Designing a minibinder against pyridoxamine 5'-phosphate oxidase

The binder covers a mixed surface on pyridoxamine 5'-phosphate oxidase from Actinomycetes. One end is rich in arginine and lysine, the middle exposes backbone along strands and loops, and the other end presents hydrophobic side chains on helices. The 63-residue binder lays a helix across this surface. All structures and binding outcomes here are predictions, with no measured affinities behind them.

Target sequence: MRPDMTAFSETQRQEFLADLHVGVLSVAAGDRPPASVPIWYGYTPGGNILISTGASSRKARLIEQAGAVSLVVQREEPPYQYVVVEGTVVDTTTPTPLNVREDIAIRYLGEDGGRAFVKSLEGQQSVLFTIRPDRWITADFSGEL

Starting binder sequence: MEYEVFRSKKDDKIIILRYKDKNGKIKEVKIDDPYKNLTEEEIQDIVDNLLEVYLAKDIIKVR

This is the structural model for those sequences.
Amino acid sequence: MRPDMTAFSETQRQEFLADLHVGVLSVAAGDRPPASVPIWYGYTPGGNILISTGASSRKARLIEQAGAVSLVVQREEPPYQYVVVEGTVVDTTTPTPLNVREDIAIRYLGEDGGRAFVKSLEGQQSVLFTIRPDRWITADFSGEL
Amino acid sequence: MEYEVFRSKKDDKIIILRYKDKNGKIKEVKIDDPYKNLTEEEIQDIVDNLLEVYLAKDIIKVR
Repeated sequence: MRPDMTAFSETQRQEFLADLHVGVLSVAAGDRPPASVPIWYGYTPGGNILISTGASSRKARLIEQAGAVSLVVQREEPPYQYVVVEGTVVDTTTPTPLNVREDIAIRYLGEDGGRAFVKSLEGQQSVLFTIRPDRWITADFSGEL
Repeated sequence: MEYEVFRSKKDDKIIILRYKDKNGKIKEVKIDDPYKNLTEEEIQDIVDNLLEVYLAKDIIKVR
């Protein structure tokens, strides 16, 4: 039986990406298969995707070199849904501004937890990638699955 | 919080992430490197992921 699949509306896909998910980031890695990593991200509907990560990490070097990423977010329980964003890096800032590090962490840990987490990593060099969503690939199985 | 990353002296196919939990207790997580071919950058990827996605709630007081 084929599910009654529809694509998300523009509003629905933005709201899904803004909902709480741990995403999977993928980036070109030259001769190796794409690098893929579970990751926190920041996002507000209509805006850009924000990724803060260690400045000395492999993913940071690869994102800088490629200038583009793919981000997948999904539900692993009913209703089954997923969104993939293909995006272009439009800004790179080193270090990540403190307020942006905190906003991302607060999204996953809450106000007090997020601020504490960022403080616990004080002294570690971060880099912020600002990523413009260029293309959305979505699936919504909520009517069937 | 500071953390340490180093290869185990007992088994150089094991990388240790050592960190302090929310109660001040020292904890260790083992990262397997069975071919001893992870680069420092790749280790940093793994460490970033562990600290952020999996260990954040153990490092901080969330209540």

Each design adds mutations to the running best, initially the starting binder, and is compared with it.

The first design makes E42D and A56V in the binder's helix. Computed binding goes down sharply, and the complex cannot be modelled reliably. Glu42 originally forms a salt bridge with the target's Arg32 and rests against Arg58, while Ala56 nestles among the target's Trp40, Leu109 and Phe117. Aspartate may fall short, or branched valine may crowd its neighbours; either could be responsible.

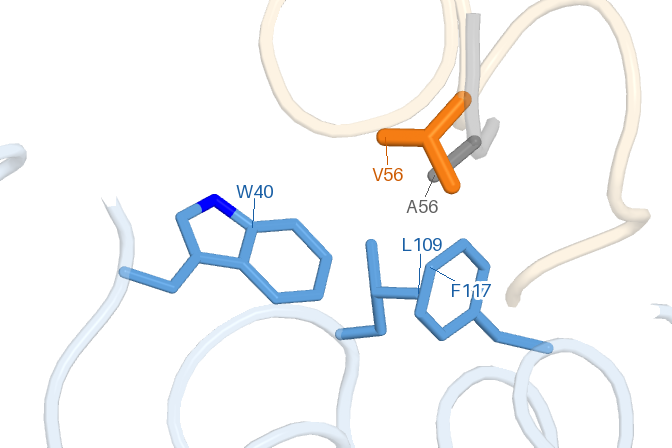
A56V beside the target's Trp40, Leu109 and Phe117, with the old side chain gray, the new one orange and target residues blue. Here and below, any dashes link polar atoms that lie close in one sampled model; a bond that most other predictions lack is treated as absent in the text.

Next come M1I at the N-terminus and E41L in the helix. Predicted binding is essentially unchanged. Ile1 keeps methionine's backbone hydrogen bond to the target's Ser120 and now touches Phe117. Leu41 gives up glutamate's salt bridge to the target's Arg61 and its backbone bond to Arg58. New contacts, including binder Val53 and Tyr54 against target Pro38, may compensate. The starting binder remains the running best.

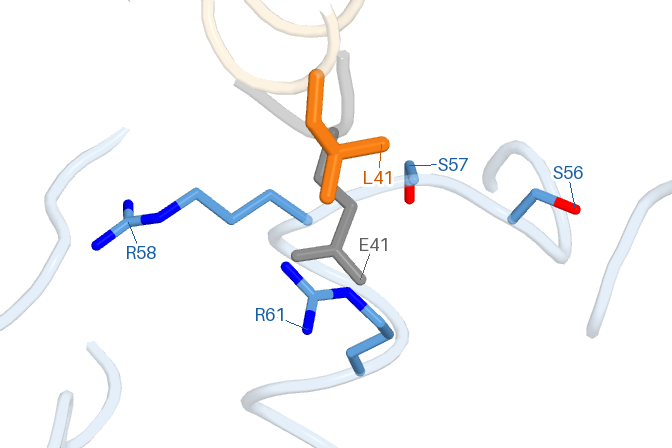
E41L with the target's Ser56, Ser57, Arg58 and Arg61.

With M1W, E41D and D45A, predicted binding is reduced and the binder's placement becomes uncertain. In the helix, Asp45 normally hydrogen-bonds to the backbone of the target's Arg58 and Lys59 and pairs with the Lys59 charge. Alanine's side chain can do neither, though the bulky Trp1 or shortened Asp41 could also contribute.

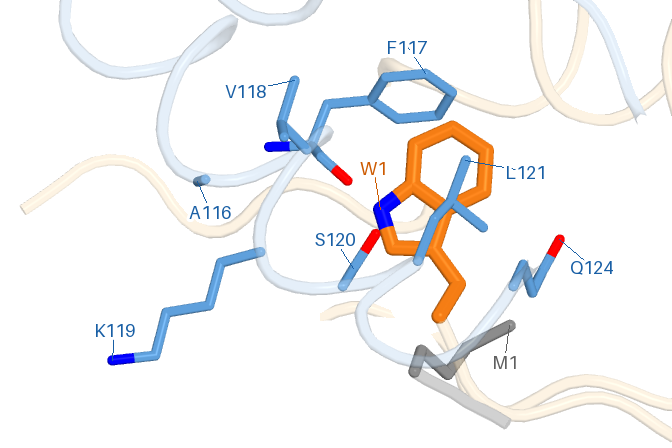
M1W, laid onto the earlier design's pose, near the target's Phe117, Ser120 and Gln124.

The following design combines L51I in the helix with I60V in the loop beyond it. The modelled interface improves. Leu51 only grazes the target's Phe117 and Leu121, whereas isoleucine sits against both. The smaller Val60 loses the target's Leu109 but keeps Gly113, Ala116 and Phe117. A closer hydrophobic fit is a plausible explanation, although the two mutations are not separated. Both enter the running best.

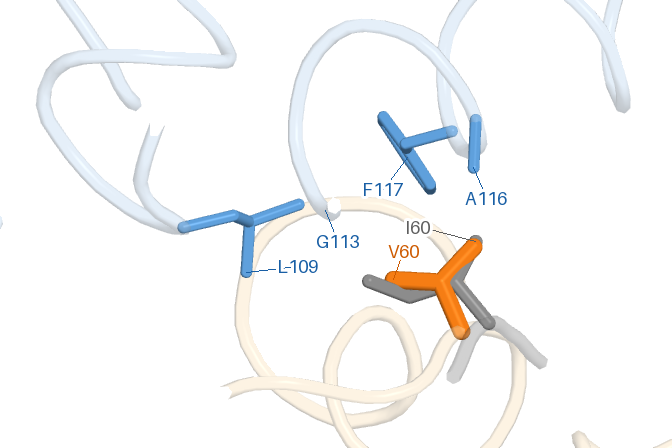
I60V with the target's Leu109, Gly113, Ala116 and Phe117.

Together, D45R, E52F and R63K are expected to reduce affinity greatly, and they leave no dependable binding arrangement. Arg45 would bring positive charge to the target's Arg58 and Lys59. In mid-helix, phenylalanine cannot reproduce Glu52's hydrogen bond to the backbone of target Trp40. The terminal Arg63 has no lasting contact to lose, so the first two mutations are the likelier causes.

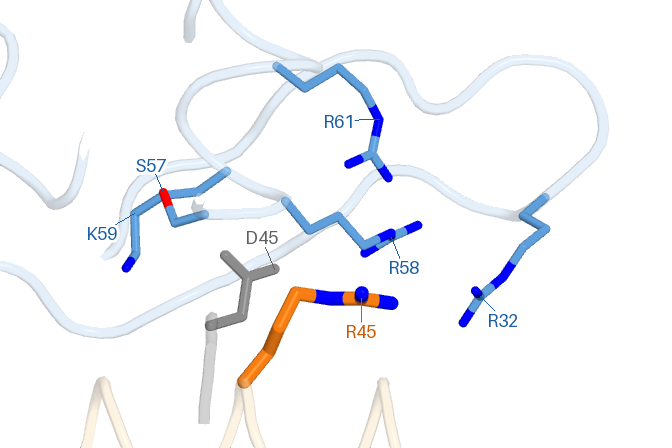
D45R among the target's Arg32, Ser57, Arg58, Lys59 and Arg61.

Two helix positions become serine in D45S and N49S. Computed binding stays about level. Ser45 loses the salt bridge but retains the hydrogen bonds to the backbone of target Arg58 and Lys59, and Ser49 preserves asparagine's bond to the backbone of target Pro38. Binder Glu52 and Val53 also gain contact with target Phe117 and Pro38, respectively. Small polar side chains seem adequate here, but the pair is not carried forward.

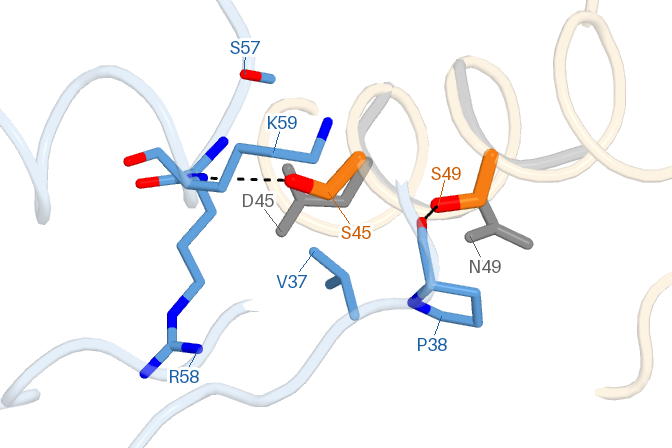
D45S and N49S with the target's Val37, Pro38, Ser57, Arg58 and Lys59.

I59N changes the end of the helix, and the modelled interface deteriorates. Ile59 brushes the target's Phe117 and Ser120, while asparagine makes no persistent contact. Binder Glu41 and Lys57 also lose touch with target Ser57 and Leu109, respectively, despite a backbone bond gained between binder Met1 and target Ser120. Asparagine is polar and less suited to helices, so it may unsettle this end of the interface.

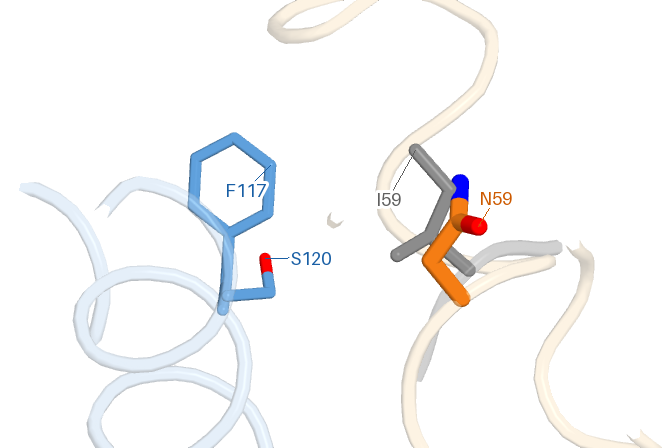
I59N near the target's Phe117 and Ser120.

For E2D, E42L and Y54W, predicted binding is severely reduced, with no trustworthy model of the complex. Glu2, in the N-terminal loop, only skims the target around Ser120, and Tyr54, in the helix, lightly touches target Pro38. The clearest chemical loss is at position 42, where leucine cannot pair with target Arg32, but its share of the effect is unknown.

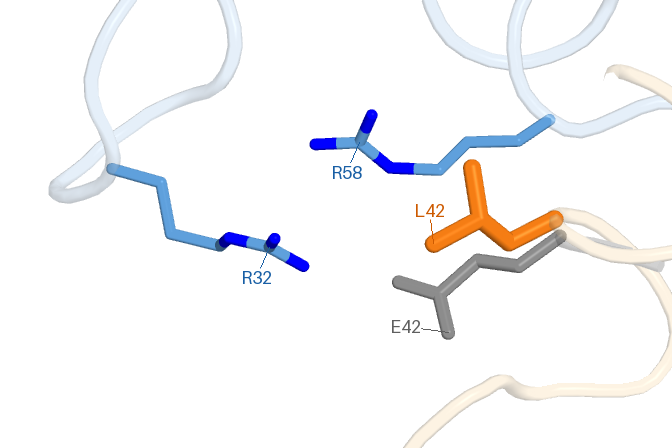
E42L with the target's Arg32 and Arg58.

Another design carries E2L, E41A and A56Q. Computed binding goes down steeply, and the binder finds no well-defined position. Alanine removes the charge facing target Arg61, though the earlier E41L design tolerates that loss. Glutamine, longer and polar, may fit poorly in Ala56's hydrophobic niche. A contribution from the peripheral Leu2 cannot be excluded.

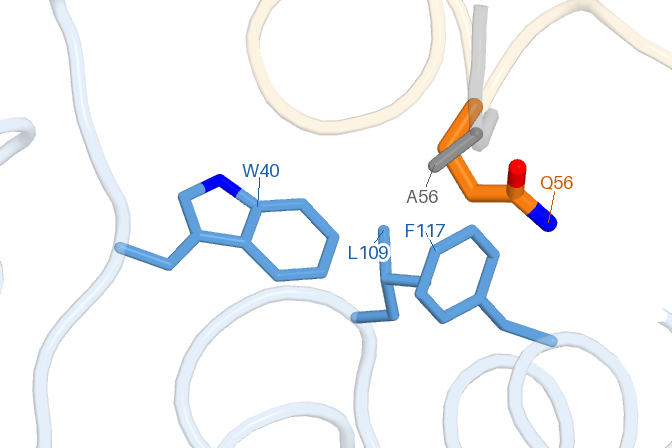
A56Q with the target's Trp40, Leu109 and Phe117.

On its own, E42Y is expected to reduce affinity. Tyrosine still lies against the target's Arg58, but the salt bridge to Arg32 becomes a hydrogen bond, and binder Glu41 loses contact with target Ser57. This suggests that a neutral polar group is an incomplete substitute for glutamate between these arginines.

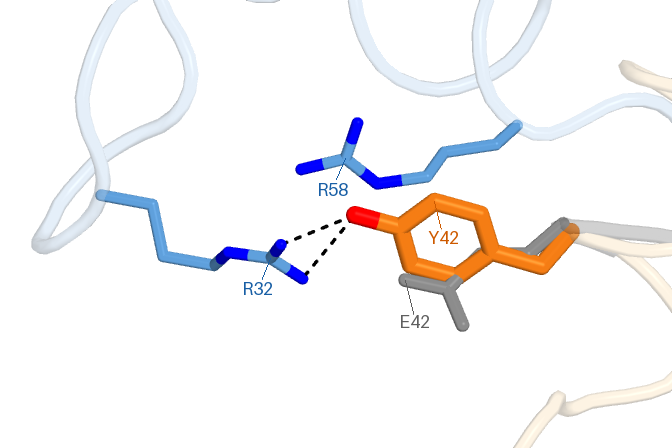
E42Y with the target's Arg32 and Arg58.

Under E41Y and E42D, the modelled interface deteriorates badly and its geometry is unresolved. These neighbouring glutamates normally pair with the target's Arg61 and Arg32. One is replaced by a bulky neutral ring and the other by a shorter acid, so both pairings may suffer.

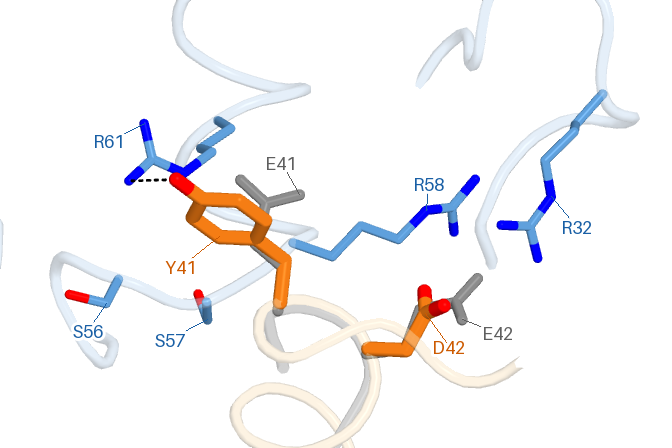
E41Y and E42D with the target's Arg32, Ser56, Ser57, Arg58 and Arg61.

With N49E alone, computed binding goes up. Asparagine's hydrogen bond to the backbone of target Pro38 disappears, but the longer glutamate lies along Pro38, Ile39 and Lys59 and forms a salt bridge with that lysine. Binder Glu52 also gains contact with target Phe117. The added reach and negative charge probably suit the edge of the basic patch. N49E joins the running best.

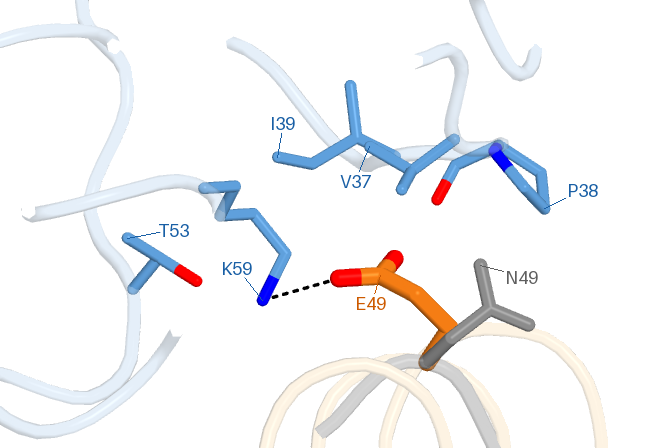
N49E with the target's Val37, Pro38, Ile39, Thr53 and Lys59.

The combination E2D, D45E and A56F is expected to reduce affinity substantially, and no convincing complex emerges. Glu2 has only a faint contact with target Ser120. Glu45 keeps the charge but may be too long for aspartate's bonds to the target backbone, while Phe56 puts a large ring where a methyl group fits. As with valine and glutamine there, crowding is plausible but not isolated.

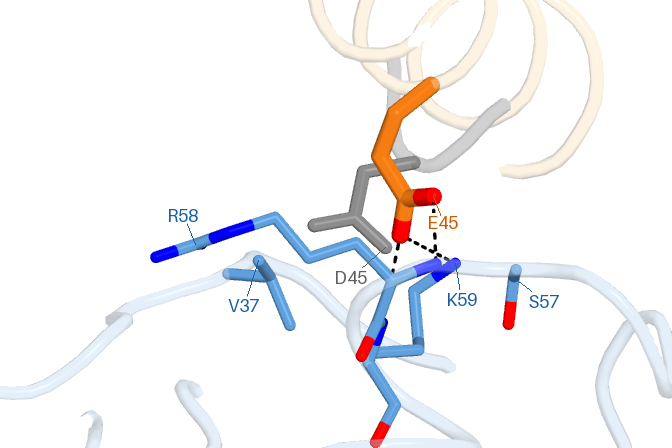
D45E with the target's Val37, Ser57, Arg58 and Lys59.

Y3L and F6K alter the binder's first strand. Predicted binding is about the same. Leu3 keeps tyrosine's contacts with the target's Leu121 and Gln124 but loses the hydrogen bond to Gln124, and neither residue at position 6 engages the target. Elsewhere, binder Ile59 settles against target Phe117, while Glu49 fits less closely against target Lys59. The running best stays in place.

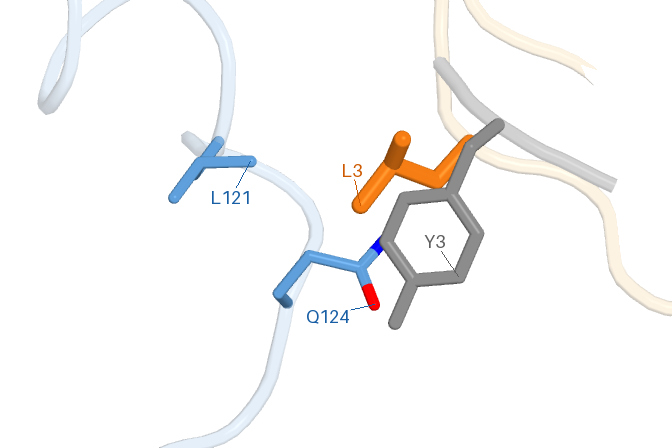
Y3L with the target's Leu121 and Gln124.

F6K by itself leaves computed binding practically unchanged, as fits a position without steady target contact, and is not kept. By inference, Y3L is also roughly neutral in the preceding pair.

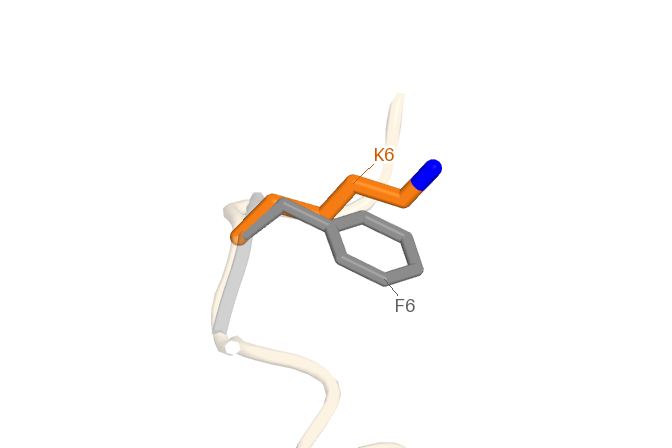
F6K, with no target residue close enough to be drawn.

Y3L is then combined with K36G, in a loop, and Y54R, in the helix. Predicted binding is improved. Leu3 now touches only the target's Gln124, position 36 has no regular contact before or after, and Arg54 grazes target Pro38 just as tyrosine does. Binder Glu49 loses its close fit against target Lys59. These contacts do not explain the gain, and no single mutation can be credited. All three are kept.

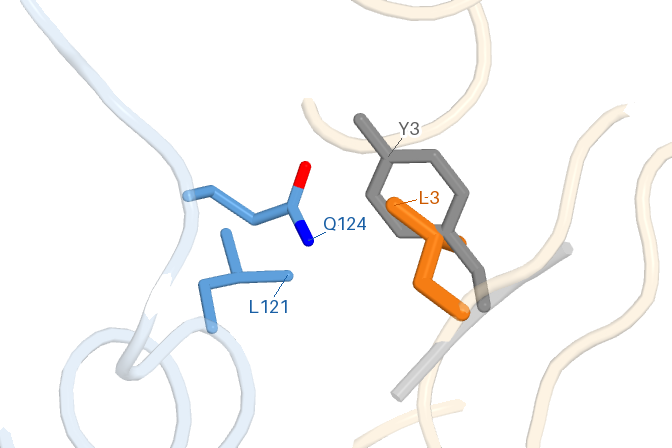
Y3L beside the target's Leu121 and Gln124.

This last design is the best overall, carrying Y3L, K36G, N49E, L51I, Y54R and I60V. Its interface is modelled with confidence, and its predicted binding is far better than that of the starting binder.

Final binder sequence: MELEVFRSKKDDKIIILRYKDKNGKIKEVKIDDPYGNLTEEEIQDIVDELIEVRLAKDIVKVR

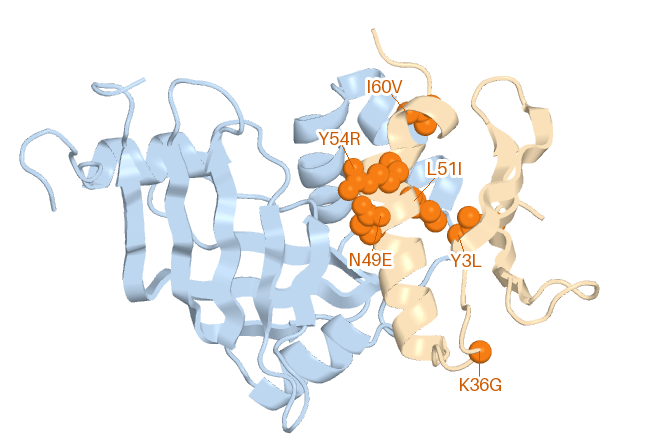
The final complex, with the target pale blue, the binder pale orange and side chains that differ from the start as orange spheres.

Against this target, the predictions favor a helix that is acidic at one end and compactly hydrophobic at the other. Binder Glu41, Glu42, Asp45 and Asp48 face the target's Arg32, Arg58, Lys59 and Arg61. Glutamate is preferred at 42, while the charges at 41 and 45 appear more negotiable; at 45, a short side chain that hydrogen-bonds to the target backbone seems to matter most. Glutamate is also favored at 49, although in the final model it rests against target Val37 and Pro38 without its earlier salt bridge. Binder Glu52 supplies a hydrogen bond to the backbone of target Trp40.

At the other end, the predictions favor alanine at binder position 56 and aliphatic side chains at 51, 59 and 60, all around the target's Phe117. They argue against tyrosine at 42 and asparagine at 59. More tentatively, since the evidence comes from combined mutations, they discourage other replacements of Glu42, long side chains at 45, phenylalanine at 52 and anything larger than alanine at 56.